# Shaping a minibinder against quinol monooxygenase YgiN

A tyrosine on one of the target's strands was the landmark of this site, with three side chains of the starting binder gathered against it. The target was quinol monooxygenase YgiN from Micrococcales, and the binder was a 78-residue miniprotein. All structures and changes in binding described here came from computation, not from measurement.

Target sequence: MTQQTNSDSAQCAHHLVLAHYHPAQGNEARVLELLRDLTTASRSEEGNVGYDFYAPGLIPGEILIVERYVSAEAFAVHRESEHFRTIGKEQIIPLLDDRRIEEFEI

Starting binder sequence: RILRYRHNLKSDSAIIEYVISIIYDVAKDEGMKIKELIPVIDKKGKIKVYAIYEYKGEDYIMLGEVFKDGTIDITYNN

Co-folded model of the target and the binder:
Amino acid sequence: MTQQTNSDSAQCAHHLVLAHYHPAQGNEARVLELLRDLTTASRSEEGNVGYDFYAPGLIPGEILIVERYVSAEAFAVHRESEHFRTIGKEQIIPLLDDRRIEEFEI
Amino acid sequence: RILRYRHNLKSDSAIIEYVISIIYDVAKDEGMKIKELIPVIDKKGKIKVYAIYEYKGEDYIMLGEVFKDGTIDITYNN
């Protein structure tokens, strides 16, 4: 008998982030490499419930990142993290020609 | 790929249930396995249903968008 309890999902997600990234032409492979590293680091955050990316997302050439946090405050901690600064801000974002972020309280 | 449907349902919950039923029908027709459904309402009040699906061992995204004129677009790459 498999038992799923609220303590097993004690990190229930209350804040959903959908990040739509469009790598500039020629940069997709590098962005995907960096996203693998950012994914691993983001999943180690106390307030992260899930971090997954999908290539292609909904449009060829775009990547969709689905991020789940216990709260909006936990997402703010993610944005202020060393791994987001060094991998996300300094390496991934300059390789994009567009990005769009959607946030939902759930 | 974009598949188009229409509705005249009156409540958000009925509309979401219909979009979910369409997503499952599309997944069946395309040989996809739905792993998760993420219904959201964006800041403009637009109903969207994201679906994570597995196809040939990999995970992908499908989107059901609901428009104010009663149109439903199902978008996915295949």

The target's strands presented that tyrosine, Y54, along with hydrophobic L16, L18, L64, V66 and F104 and charged R68, R100 and E102. A target loop added P56, G57 and L58. The binder met this surface mainly through its second, third and fourth strands. Each candidate was made from the best design so far, called the parent, and compared with it.

(1) Under D42->K, the interface was predicted to become weaker. On binder strand 2, the aspartate had only grazed target F104, whereas the lysine lay against that ring and formed a salt bridge with target E102. Binder I61 also gained contact with target G57. These added contacts did not explain the decline, although an exposed salt bridge often repays little of the cost of ordering a long side chain.

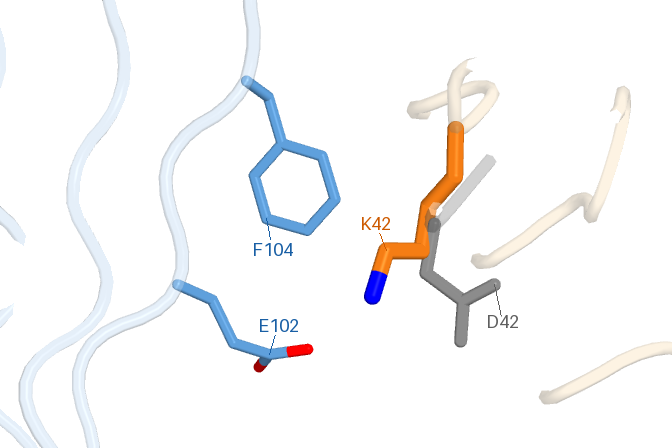
Binder D42->K beside target E102 and F104, with the old side chain in gray, the new one in orange and target residues in blue. Here and below, any dashes link polar atoms that lie close in one sampled model; a bond that most other predictions lack is treated as absent in the text.

(2) Swapped into the parent, I52->Y severely impaired predicted binding. The isoleucine on binder strand 3 had rested against target Y54, but with tyrosine there, the binder could not be placed reliably. A rigid aromatic ring was probably too large for the space.

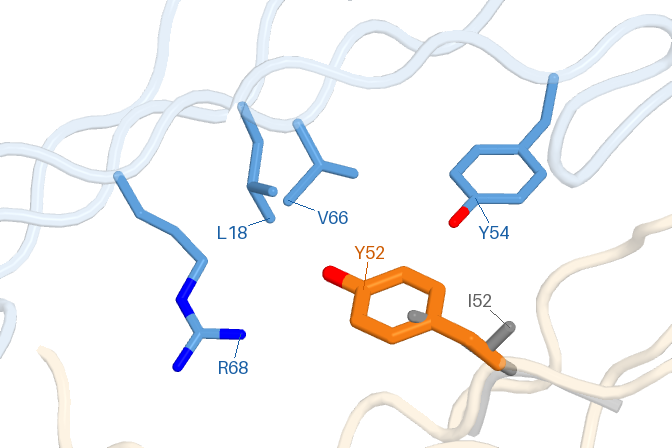
Binder I52->Y with target L18, Y54, V66 and R68.

(3) For V40->M + Y50->S + N77->I, computed affinity fell far below the parent's. Binder V40 had touched target F104, while binder Y50 had covered target L18 and L64 and hydrogen-bonded to E102. In a binder loop, N77 had met target P56 and bonded to the backbone of G57 and L58. No dependable complex emerged. Removing both an aromatic ring and a hydrogen-bonding amide was plausibly costly, but no single swap could be blamed.

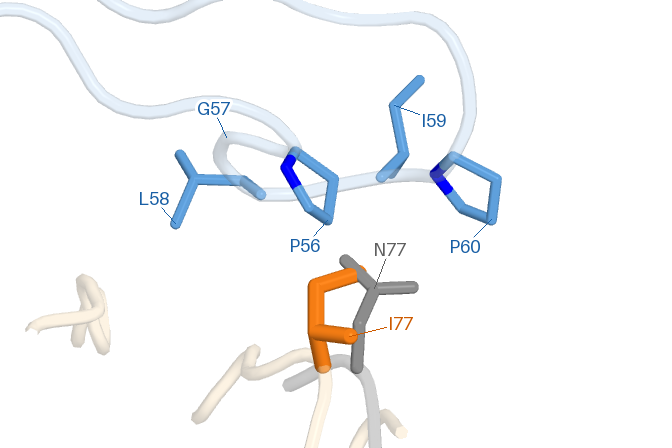
Binder N77->I with target P56, G57, L58, I59 and P60.

(4) Under I41->V, the modelled interface was about as strong as before. Both side chains, on binder strand 2, merely brushed target F104, so the missing methyl group had probably contributed little. The parent kept isoleucine.

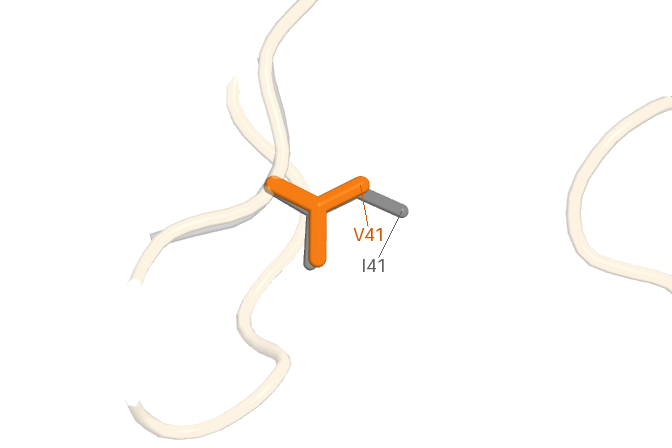
Binder I41->V, with no target residue near enough to draw.

(5) Introduced into the parent, I52->H was predicted to impair binding. Histidine still leaned on target Y54, as isoleucine had, so the difference presumably lay in the quality of that contact. A flat, polar ring may have suited this spot less well than a compact aliphatic group.

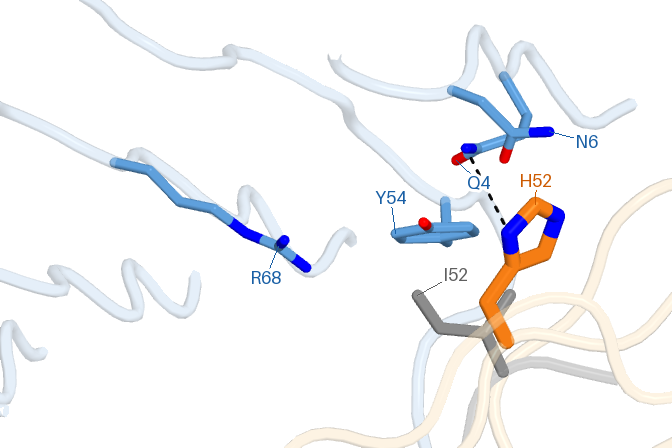
Binder I52->H with target Q4, N6, Y54 and R68.

(6) For I41->W + I52->Y + D59->Y, predicted affinity declined steeply. Binder W41 remained at the fringe of target F104, and Y52 reached target V66 as well as Y54. On binder strand 4, Y59 hardly met target Y54, which the aspartate had packed against. Elsewhere, binder Y50 lost target L64, binder I61 lost target Y54, and binder N77 lost its bond to the target L58 backbone. Extra bulk may have pried the surfaces apart, consistent with the result for I52->Y alone.

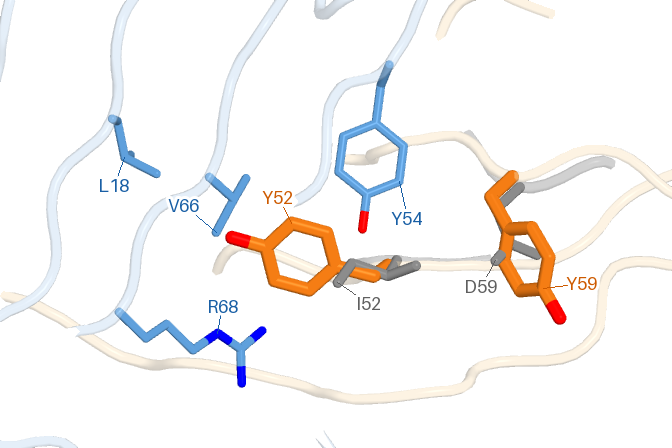
Binder I52->Y + D59->Y with target L18, Y54, V66 and R68.

(7) Under I52->V, the interface was expected to be neither stronger nor weaker. Valine preserved the contact with target Y54. Set beside tyrosine and histidine, it suggested that this binder position preferred a small, branched hydrocarbon, with one carbon more or less mattering little. Isoleucine stayed.

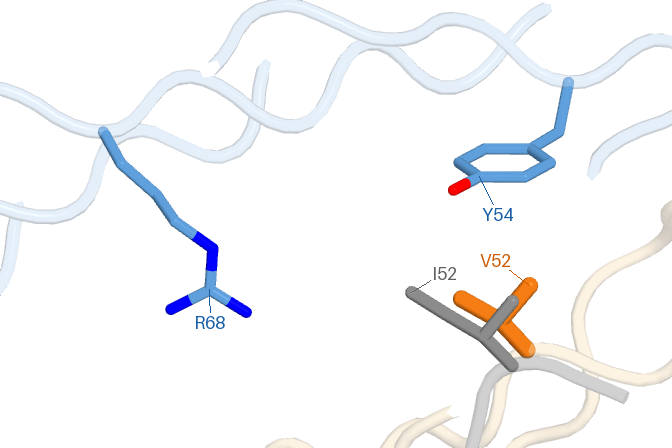
Binder I52->V with target Y54 and R68.

(8) Swapped into the parent, K48->R boosted predicted binding. On binder strand 3, both residues formed a salt bridge with target E102 while lying near the like charge of target R100. Arginine spreads its charge over a broad group with several hydrogen-bond donors, which may have paired better with the glutamate. The contacts alone did not show why, since the only change was that binder Y50 lost its hydrogen bond to target E102. R48 was carried forward.

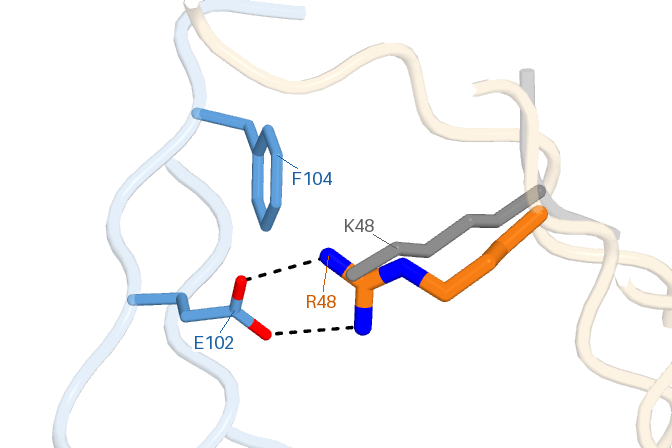
Binder K48->R with target E102 and F104.

(9) For I38->Y + R48->Y + M62->I, computed affinity dropped sharply. In the parent, I38 on strand 2 had sat against target V66, R48 had paired with target E102, and M62 on strand 4 had skimmed target L58. The candidate had no trustworthy bound arrangement. Loss of the positive charge and crowding at position 38 were both reasonable suspects, but their effects could not be separated.

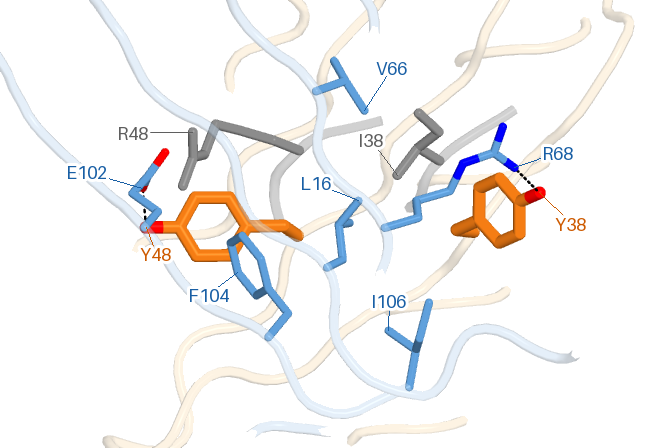
Binder R48->Y + I38->Y with target L16, V66, R68, E102, F104 and I106.

(10) Under T75->I, the predicted strength of the interface hardly moved. On binder strand 5, isoleucine made only the glancing contact with target L58 that threonine had made. Binder Y50 gained contact with that same leucine, to no evident benefit, and the parent kept threonine.

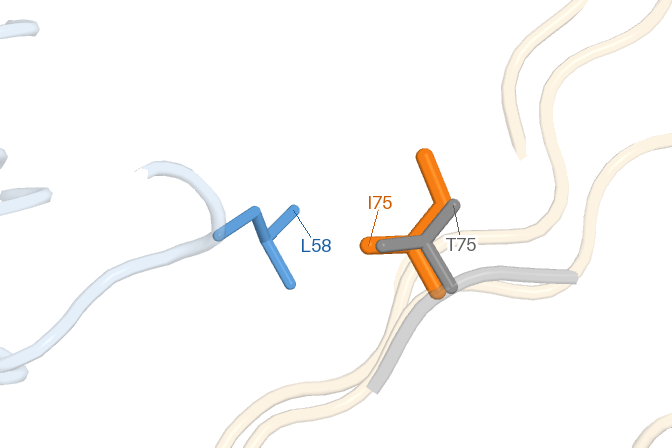
Binder T75->I with target L58.

(11) Placed in the parent, I61->V improved modelled binding. The isoleucine on binder strand 4 had nestled among target Y54, L58 and L64. Valine kept all those partners and added target G57. A shorter side chain may have let the target loop settle closer without sacrificing hydrophobic packing. V61 joined R48 in the new parent.

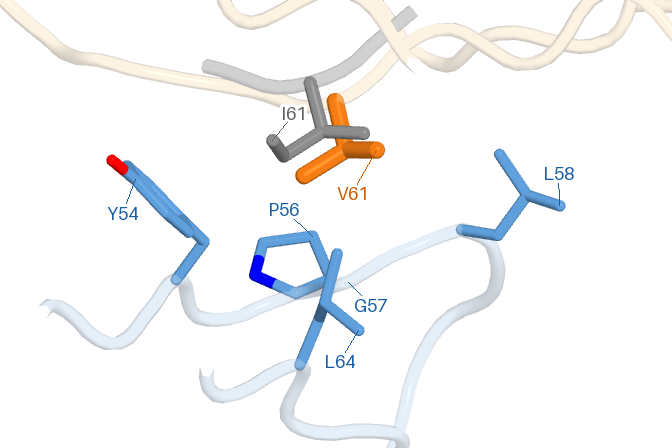
Binder I61->V with target Y54, P56, G57, L58 and L64.

(12) For I38->W, expected affinity showed a large decline. In this parent, I38 lay against target L16 and V66. Tryptophan retained both and reached target R68, but binder V61 lost target G57, and binder T75 lost the packing it had by then made with target L58. The large ring seemed to gain a local contact at the expense of the fit along the target loop.

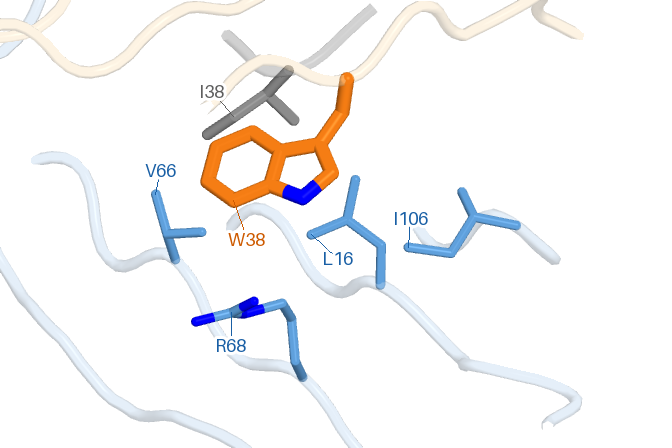
Binder I38->W with target L16, V66, R68 and I106.

(13) Under R48->H + T75->R + N77->Y, the interface was predicted to become much weaker. Binder H48 had no lasting partner, so the salt bridge to target E102 was gone. Binder R75 only grazed target L58, and Y77 traded the hydrogen bond to that leucine's backbone for packing against target P56 and P60. Binder I38 and V61 also lost target V66 and G57, respectively. The proline contacts apparently could not offset these losses, though each swap's share was unknown.

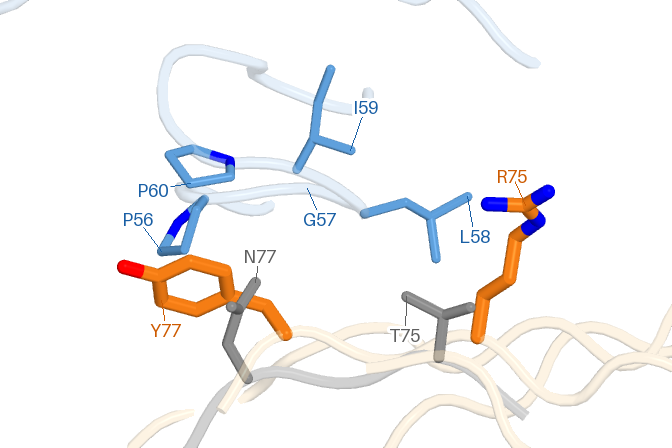
Binder N77->Y + T75->R with target P56, G57, L58, I59 and P60.

(14) Swapped into the parent, S13->D left computed binding essentially unaltered. Neither residue, on binder helix 1, held a stable contact with the target, so the new charge probably had little to act on. The swap was not kept from this candidate.

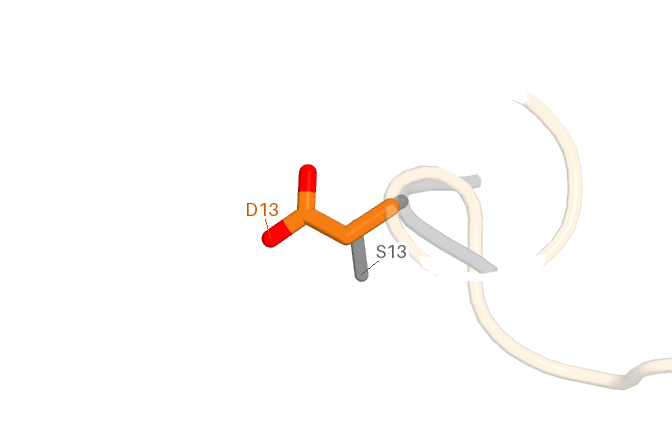
Binder S13->D, with no target residue close enough to show.

(15) For N77->Q, predicted affinity stayed near the parent's. Glutamine offered the same amide on a longer arm and preserved the hydrogen bond to the backbone of target L58. The binder loop seemed able to absorb the extra length. Asparagine remained in the parent.

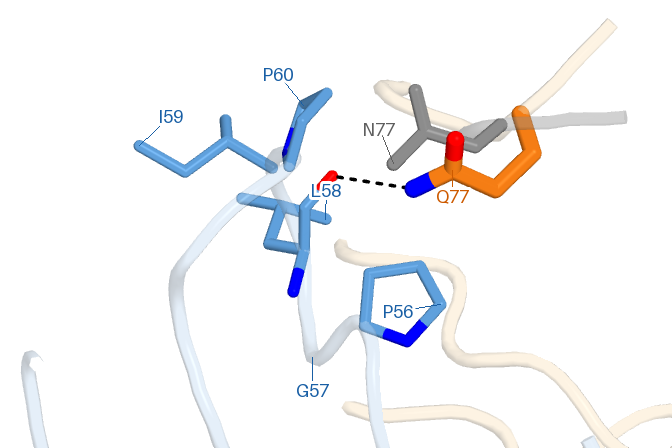
Binder N77->Q with target P56, G57, L58, I59 and P60.

(16) Under L63->I, the modelled interface became far weaker. Both isomers, on binder strand 4, pressed against target L58, so the contacts left this result unexplained. Isoleucine branches closer to the backbone than leucine, and that difference in shape may have spoiled a close fit.

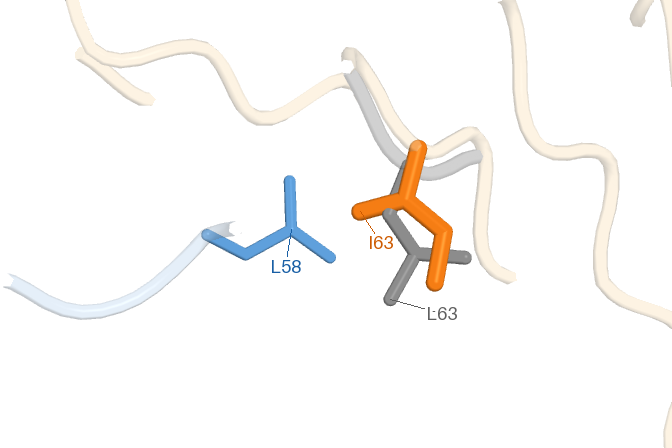
Binder L63->I with target L58.

(17) Introduced into the parent, D42->M greatly impaired predicted binding. Methionine settled against target F104, which the aspartate had scarcely reached, while binder I38 lost target V66 and binder T75 lost target L58. As with lysine, a longer side chain engaged F104 and the design fared worse. Either added length or loss of the aspartate itself could have been responsible.

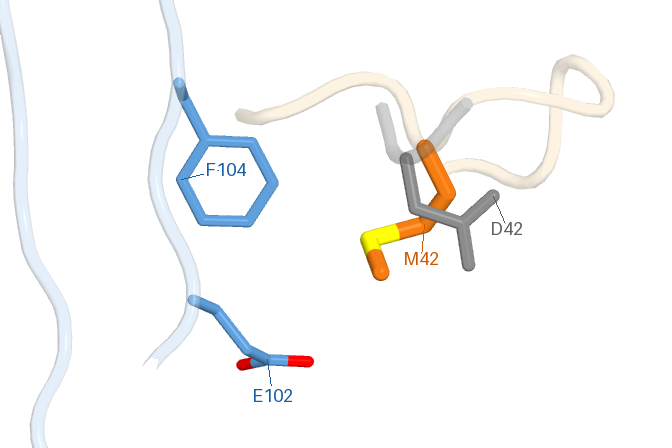
Binder D42->M with target E102 and F104.

(18) For R48->E + V61->M + N77->L, computed affinity fell a long way, and no reliable placement of the binder was found. Glutamate put a negative charge where arginine had paired with target E102. Methionine lengthened a side chain that had fitted among target Y54, G57, L58 and L64, and leucine lacked the amide suited to bonding with the target L58 backbone. Any of these could have hurt, but none was tested alone.

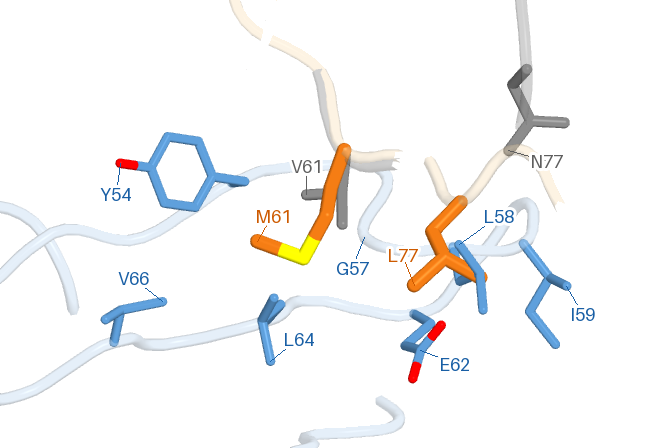
Binder V61->M + N77->L, laid onto the parent's pose, with target Y54, G57, L58, I59, E62, L64 and V66.

(19) Under S13->D + I22->L + E36->D, the interface was predicted to become stronger. Positions 13 and 22, on binder helix 1, had no persistent target contact before or after. On strand 2, aspartate kept the salt bridge that glutamate had made with target R68, and its shorter arm may have been less costly to hold in place. S13->D had been neutral alone, but an indirect effect of the helix swaps could not be excluded, so the gain belonged to the set. All three were carried forward.

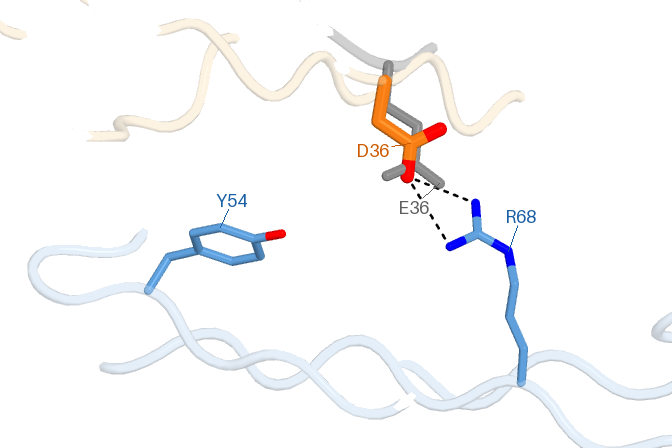
Binder E36->D with target Y54 and R68.

The best design overall was candidate 19, which differed from the start by S13->D + I22->L + E36->D + K48->R + I61->V. Its predicted binding was far better than that of the starting design, and its interface was modelled with confidence.

Final binder sequence: RILRYRHNLKSDDAIIEYVISLIYDVAKDEGMKIKDLIPVIDKKGKIRVYAIYEYKGEDYVMLGEVFKDGTIDITYNN

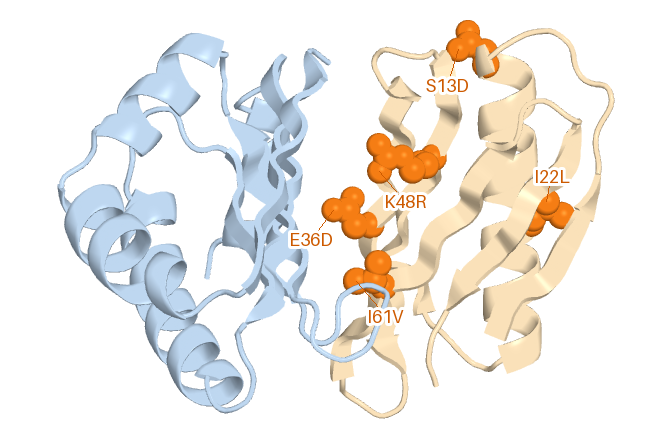
The whole final complex, with the target in pale blue, the binder in pale orange and side chains that differ from the start as orange spheres.

Against this target, the predictions favored a strand surface of closely fitting hydrophobic side chains. Binder I38 lay on target L16 and V66, isoleucine or valine at binder position 52 met target Y54, and binder V61 fitted against target Y54, G57 and L64. At binder position 63, facing target L58, leucine was strongly preferred to isoleucine. Binder V40 on target F104, Y50 on target L18 and L64, and D59 on target Y54 added further packing, although none was varied alone. Binder position 75, beside target L58, accepted threonine or isoleucine.

Around that core, the predictions favored complementary polar groups on the binder: an acid at 36 for target R68, arginine at 48 for target E102, and an amide at 77 for the backbone of target L58. They disfavored rings at binder positions 38 and 52, long replacements for binder D42, and combinations that removed the charge at 48 or the amide at 77. Larger side chains often gained a contact while predicted binding fell, so a snug fit across the whole interface was a better guide than extra reach at any one position.